# Fitting a minibinder to enoyl-CoA hydratase

The binder covers a surface of Actinopolyspora enoyl-CoA hydratase where helices meet loops. Leucine, valine and proline side chains form a nonpolar patch there, alongside exposed backbone and several positively charged residues.

Target sequence: MANTDEVLAEHHDAVLLLTLNRPERLNAWTPTMRDRYCALLEEADRDPAVRSIVVTGAGNGFCAGSDITAPGVEHSVPADTSRGPNLSMSLGKPVITAINGTASGAGLAAALFTDIRFTSPEASLTTAFGRADLVAEHGVGWLLPKLVGIDRAMDLLLSARKVTGLQARSLGLVDRVVPRRKVLPSALEYARTLALEYSPAAMAEIKQRIYSGLETSSELAAYTAHNRMMTVLRGNGDSQGRTGPGRDGARSSSLD

Starting minibinder, 63 residues: MLDLLELVREALKEFGIDNAEDLLEFFEENLNDLKEFAKKYGYEDEDMDDFEEAIKIVAEMEQ

Computed backbone of the complex, before any changes:
């Protein structure tokens, strides 16, 4: 019962609305909340009655990061790699986030990994991962350059500066900025339009192709870096054959 | 509904104003004109505080 209270699930016809529901703690993640959020996403992905998903926060904010005082936190670092904020990328259905206020650390990560983001002009967004969150940055280091470019990603991560929702829109962190009272309704209408006007197979194909393309770029980048290193080593009369392109089986191993 | 960043850009064009700081001054002096303009893009009178805030933020970004 307490676990179902930390994330609310409401059906709006073919749209599933998930609401992060710890407003008294600024919707900060607990291990229980994360597990329920991920379970609800996985269930929604399998449920033929659900065509699209919207995520928002209860109260005046979206999610202010991880709750390091919550039960179970001490044995779960870093526990999120298989079921974490990036799970939304793997779903065959679109996931839209209504960033209804502050989004920081793990909360911002969860929003950034969804497919489309709405917010208000004055919303406060920051990569200000706390020390624990900074260590486990949730894959944002991989994602952020793809959203905003390397220079902006470096600035956002190193400085941890706060940006407004409108600044975030200008940087490429969010897709639409609307009046605060219209953030959730606009996200729901966008999700409803996708649910009504597009086939599940077409949406899943589009999403899968987009994210698969990011993996291909990673492999090319690694190849380019290897060639650059070999050029330097040949200048010194040294040759190395220790890296091979063409490995299969493990996609996440291409990182960093 | 048009995104607020794009609404600011459209307002600069509509009123022939070169920057967001001047648009903010125009907004404060000509609220009814801005209300009529914003209605064309789906914004109601109670959204005008958010529109003004967007203009302020764009003006800060221009500094």
């Amino acid at each position: 019962m307490a676990n179902t209270d930390e994330v609310l699930a409401e059906h709006h016809d073919a749209v599933l609305l998930l609401t992060l529901n710890r407003p008294e703690r600024l919707n900060a993640w607990t291990p229980t909340m994360r597990d329920r959020y991920c379970a609800l996403l996985e269930e929604a992905d399998r449920d033929p009655a659900v065509r699209s998903i919207v995520v928002t926060g209860a109260g005046n904010g979206f999610c202010a990061g991880s709750d390091i005082t919550a039960p179970g936190v001490e044995h779960s670092v870093p526990a999120d790699t298989s079921r974490g904020p990036n799970l939304s990328m793997s779903l065959g259905k679109p996931v839209i986030t209504a960033i209804n206020g502050t989004a920081s650390g793990a909360g911002l990560a969860a929003a950034l990994f969804t497919d489309i983001r709405f917010t208000s002009p004055e919303a406060s967004l920051t990569t200000a991962f706390g020390r624990a969150d900074l260590v486990a940055e949730h894959g944002v280091g991989w994602l952020l350059p793809k959203l905003v470019g390397i220079d902006r990603a470096m600035d956002l991560l190193l400085s941890a500066r706060k940006v407004t929702g409108l600044q975030a829109r200008s940087l490429g962190l969010v897709d639409r900025v609307v009046p605060r009272r219209k953030v959730l309704p606009s996200a729901l209408e966008y999700a409803r339009t996708l649910a009504l006007e597009y086939s599940p197979a077409a949406m899943a194909e589009i999403k899968q192709r987009i994210y698969s393309g990011l993996e291909t770029s990673s492999e090319l980048a690694a190849y380019t870096a290897h060639n650059r290193m070999m050029t330097v080593l040949r200048g010194n009369g040294d040759s190395q054959g220790r890296t091979g392109p063409g490995r299969d089986g493990a996609r996440s191993s291409s990182l960093d | 509904m048009l995104d607020l960043l794009e609404l600011v850009r459209e307002a600069l064009k509509e009123f022939g104003i070169d920057n967001a700081e001047d648009l903010l001054e125009f907004f404060e002096e000509n609220l009814n004109d801005l209300k009529e303009f914003a209605k064309k893009y789906g914004y109601e009178d109670e959204d005008m505080d958010d529109f003004e805030e967007a203009i302020k933020i764009v003006a800060e970004m221009e500094q």

Every structure and binding effect described here is a computed prediction, and none is an experimental finding. Each design makes one substitution in the parent, meaning the best binder so far.

## Design 1: E44T

The binder bearing E44T is predicted to underperform the parent by a wide margin. In the parent, loop residue E44 forms a salt bridge, a pairing of opposite charges, with target R181. Threonine is shorter and uncharged, so losing that attraction may be the cause, but the variant has no reliable pose to inspect. E44 stays.

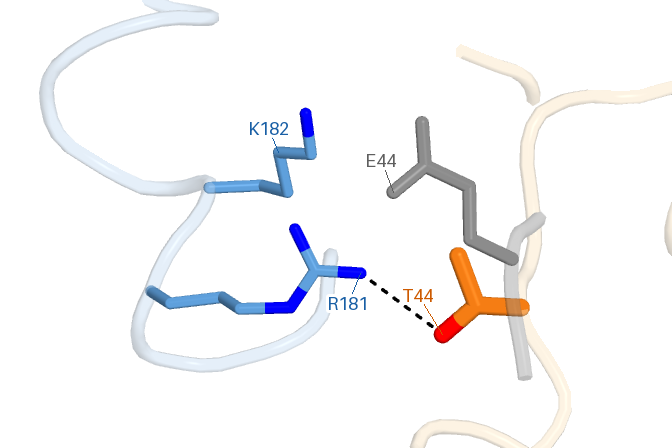
E44T beside target R181 and K182, with the old side chain gray, the new one orange and target residues blue. Here and below, any dashes link polar atoms that lie close in one sampled model; a bond that most other predictions lack is treated as absent in the text.

## Design 2: D3I

The next substitution is D3I, and the predicted outcome for binding is a steep decline. From the binder's opening loop, D3 pairs with target R169, touches R176 and V177, and hydrogen-bonds to the V177 backbone. Isoleucine's side chain offers neither charge nor hydrogen bonds, which may be why this binder cannot be placed with confidence. D3 stays.

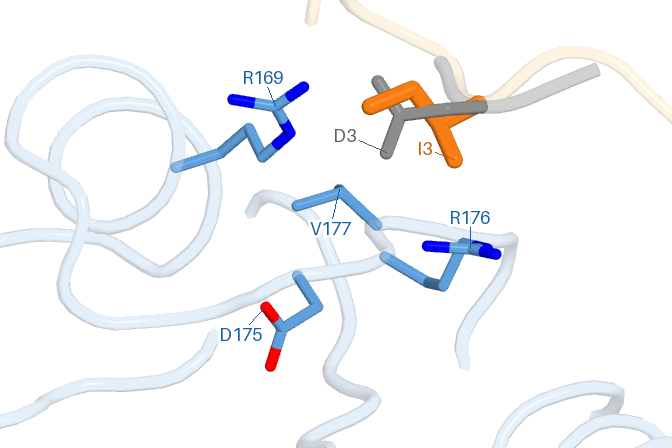
D3I with target R169, D175, R176 and V177.

## Design 3: L5Y

The binder with L5Y is a much stronger predicted hit than the parent. In helix 1, tyrosine lies against target L166, R169 and S170, as leucine did. Its broad ring and hydroxyl plausibly suit this partly polar surface better. Elsewhere, binder A54 gains contact with target P121 and binder V58 with target L166, while binder M1 leaves target V178, P179 and K182. L5Y is carried forward.

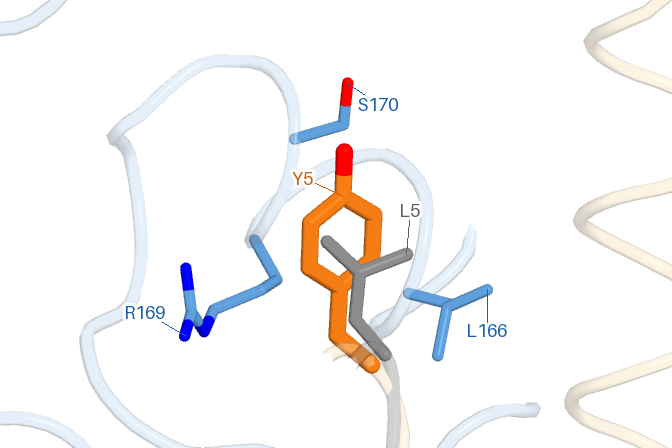
L5Y with target L166, R169 and S170.

## Design 4: I57V

Given I57V, predicted binding drops sharply. I57, in binder helix 4, spans target P121, T164 and L166, whereas valine, one carbon smaller, reaches only L166. The new contacts of binder A54 and V58 also disappear, as does the hydrogen bond from binder D50 to the backbone of target R180. Isoleucine's reach seems to help seat the helix, and it is retained.

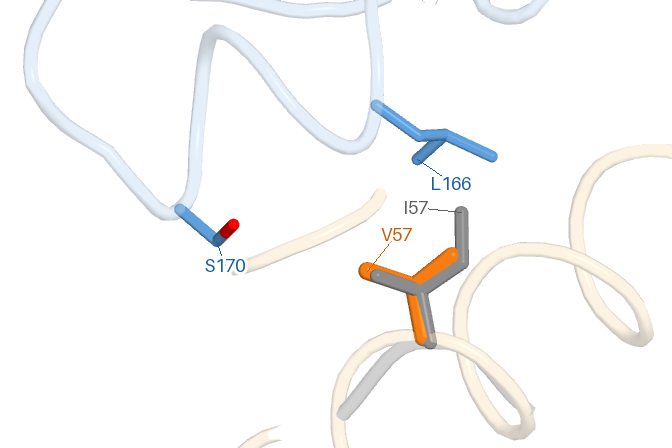
I57V with target L166 and S170, the old binder laid onto the new pose.

## Design 5: Y43F

When Y43F is introduced into the parent, predicted binding is essentially unchanged. Either ring at this loop position rests on target P179, suggesting that the hydroxyl adds little. The parent keeps Y43.

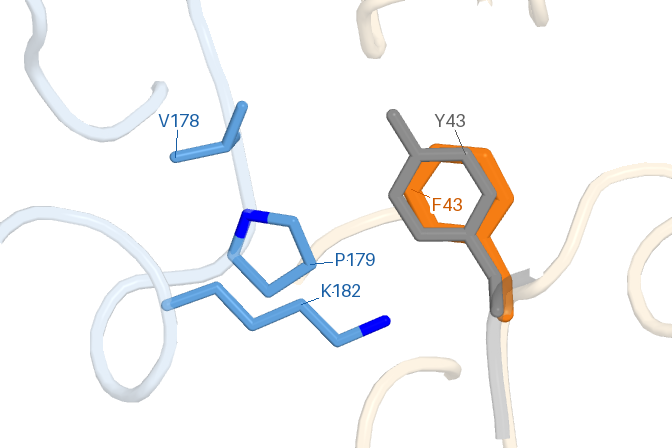
Y43F with target V178, P179 and K182.

## Design 6: L4E

I'd call L4E a heavy loser for predicted binding. L4, in helix 1, nestles among target P121, V177, V178 and P179, and its backbone hydrogen-bonds to that of V177. With glutamate, no dependable pose emerges. Burying a charge among nonpolar side chains means shedding water with little in return, a likely reason for the decline. L4 stays.

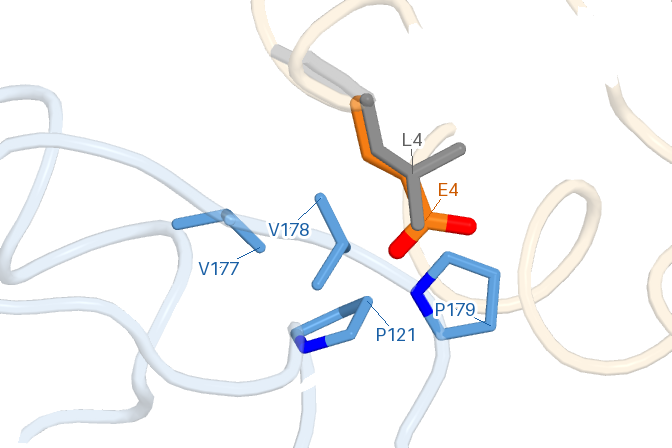
L4E with target P121, V177, V178 and P179.

## Design 7: A54Y

The binder bearing A54Y is predicted to fall far short of the parent. Alanine's methyl group, on helix 4, sits against target P121. A tyrosine ring may not fit there, although the variant's placement is too uncertain to show a clash. A54 stays.

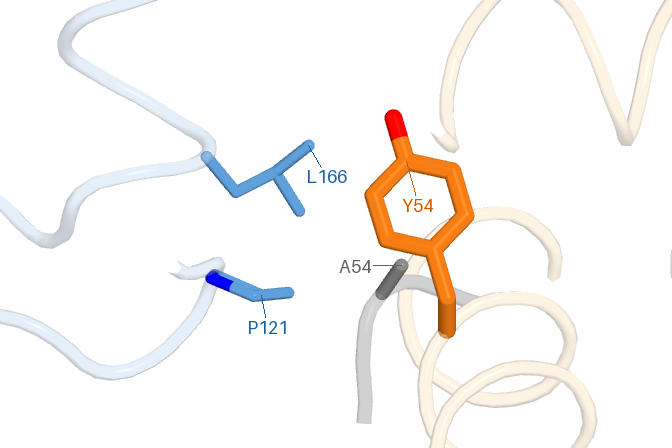
A54Y with target P121 and L166.

## Design 8: V58A

The substitution here is V58A, and the predicted outcome for binding is an improvement. Valine in helix 4 presses on target L166, while alanine only grazes it, and binder A54 now reaches L166. Trimming one side chain may let the neighboring turn of the helix settle closer. V58A joins L5Y in the parent.

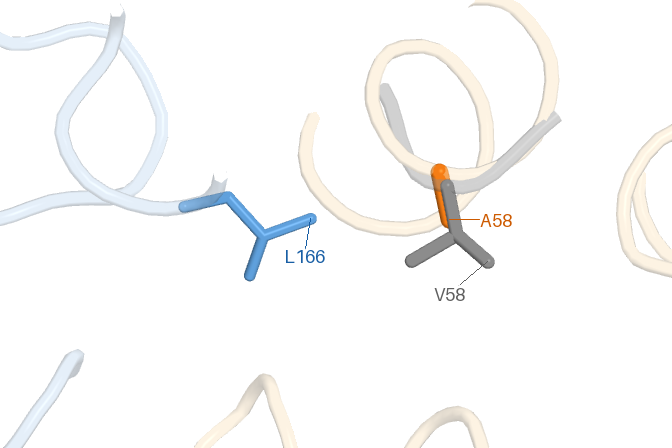
V58A with target L166.

## Design 9: A54L

The binder with A54L is a much weaker predicted hit than the parent. Alanine contacts target P121 and L166, yet the larger leucine merely brushes L166. Binder Y5 also loses target S170, binder E6 its salt bridge to target R169, and binder D50 its hydrogen bond to target R180. The bulk probably props the surfaces apart, and the parent stands.

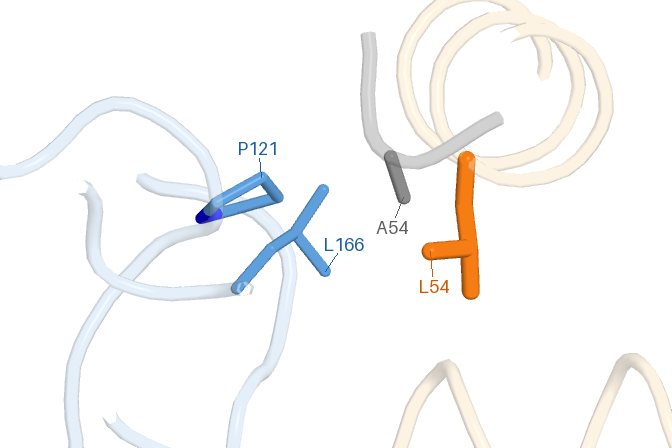
A54L with target P121 and L166.

## Design 10: E46D

Given E46D, predicted binding stays level. E46, in helix 4, lies along target R181 and forms a salt bridge with it. The shorter aspartate hardly reaches R181, and the backbone of binder G42 loses its hydrogen bond to target K182. These contacts appear dispensable, at least while a negative charge remains nearby. The parent keeps E46.

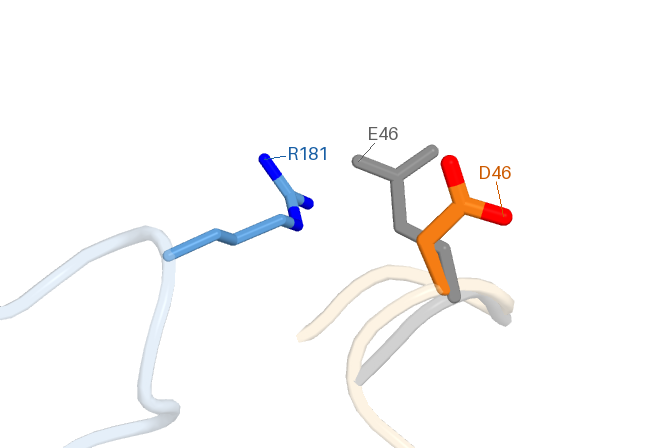
E46D with target R181.

## Design 11: A54V

When A54V is introduced into the parent, predicted binding is greatly weakened. Valine keeps target L166 but loses P121. The binder shifts, and its L4 comes away from target P121, V177 and V178. Even a modest enlargement seems too much here, so A54 stays.

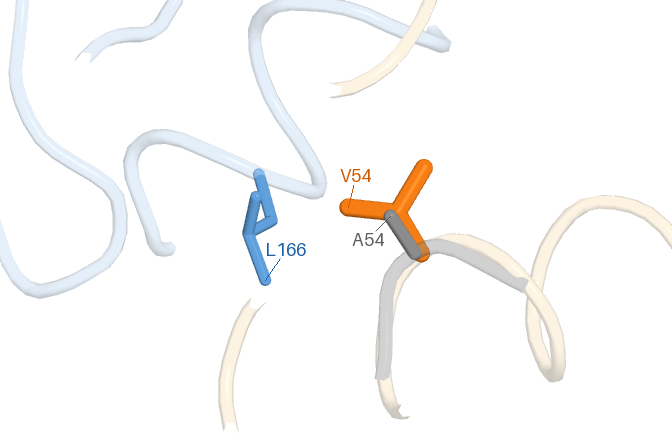
A54V with target L166, the old binder laid onto the new pose.

## Design 12: A54I

I'd call A54I a major loss for predicted binding. Isoleucine likewise holds target L166 without P121. Binder L4 loses target V177, binder E53 loses target E122, and binder D50 no longer hydrogen-bonds to target R180. With tyrosine, leucine and valine also faring badly, limited room is the simplest inference. The parent stands.

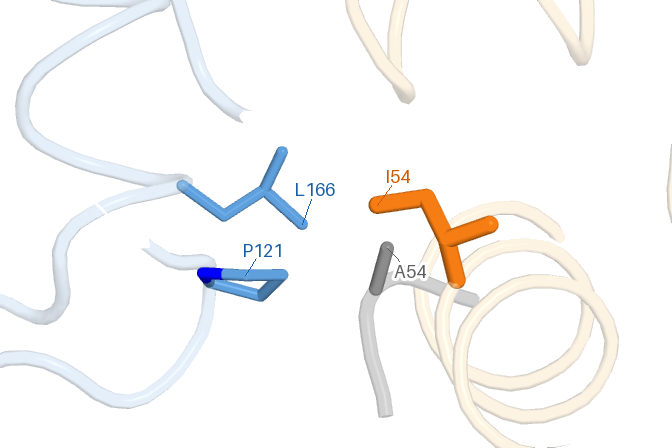
A54I with target P121 and L166.

## Design 13: E46I

The binder bearing E46I is predicted to perform far below the parent. Isoleucine forms no salt bridge and scarcely meets target R181. The pose shifts, taking binder L4 off target V177, V178 and P179. Aspartate also makes little contact here yet is tolerated, so charge or polarity probably matters more than the direct bridge. E46 stays.

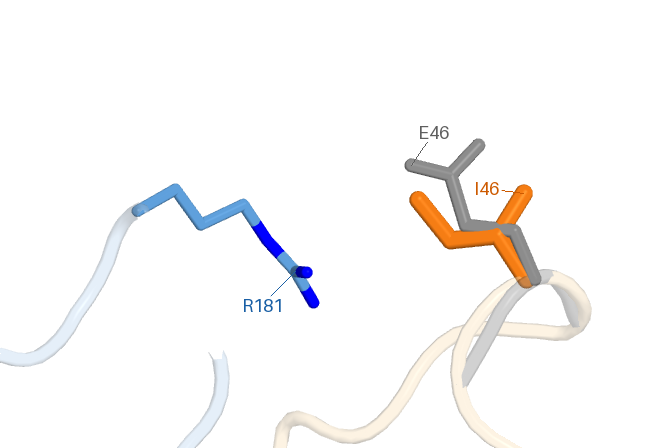
E46I with target R181, the old binder laid onto the new pose.

## Design 14: Y5E

The substitution is Y5E, and the predicted outcome for binding is a decline. Glutamate still touches target L166 and R169 and adds a salt bridge to R169, but it loses S170. Binder G42 also loses its hydrogen bond to target K182. The added charge pair apparently cannot replace the ring's broad coverage, and Y5 stays.

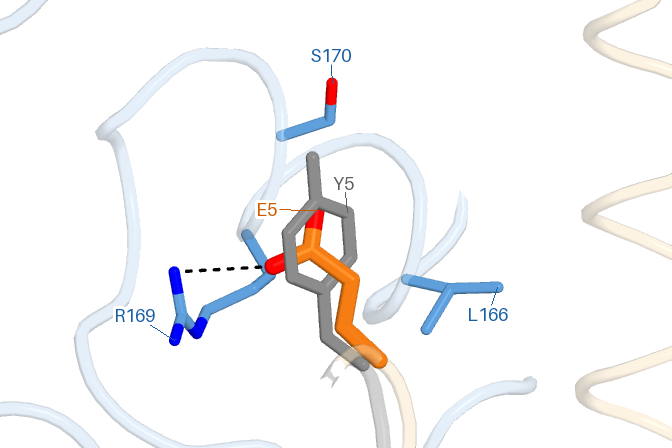
Y5E with target L166, R169 and S170.

## Design 15: E6G

The binder with E6G is a far weaker predicted hit than the parent. E6, in helix 1, forms a salt bridge with target R169, whereas glycine makes no lasting contact and may also loosen the helix. The binder shifts, and its L4 leaves target V177, V178 and P179. Binder M1 returns to target V178, P179 and K182, as in several other poorer designs. E6 stays.

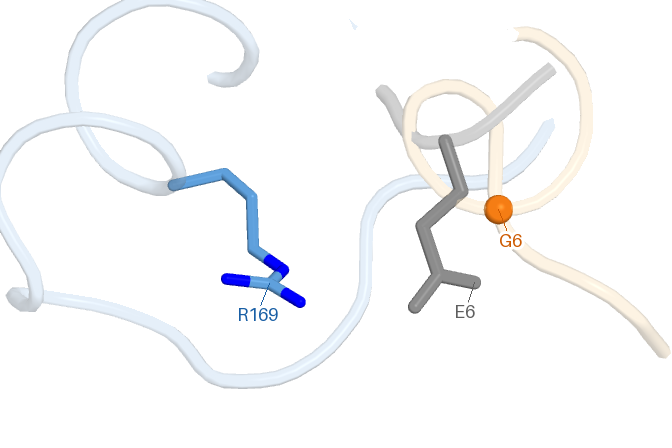
E6G with target R169.

## The resulting binder

The best binder is design 8, which carries L5Y and V58A. It is predicted to bind far better than the starting design, and its interface is modelled with confidence.

Final sequence: MLDLYELVREALKEFGIDNAEDLLEFFEENLNDLKEFAKKYGYEDEDMDDFEEAIKIAAEMEQ

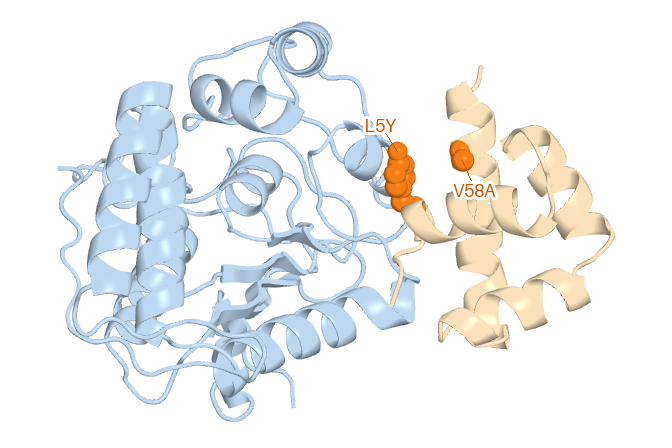
The whole final complex, with the target pale blue, the binder pale orange and the side chains that differ from the start as orange spheres.

## What this target wants

The predictions favor closely fitted side chains on the nonpolar patch. Binder position 4 suits leucine against target P121 and V177 to P179, position 5 suits tyrosine across target L166, R169 and S170, and position 57 needs isoleucine's reach. Alanine is preferred at binder positions 54 and 58, near target L166, while position 43 accepts tyrosine or phenylalanine.

Around that patch, they favor acidic residues facing the target's arginines: binder D3 and E6 toward target R169, and binder E44 and either glutamate or aspartate at 46 near target R181. Binder D47 and D50 also make polar contacts, but neither is varied.

The predictions argue against removing the tested negative charges, putting glutamate at binder position 4 or 5, shortening 57 or enlarging 54. A new contact appears to be worth little unless the rest of the interface stays seated.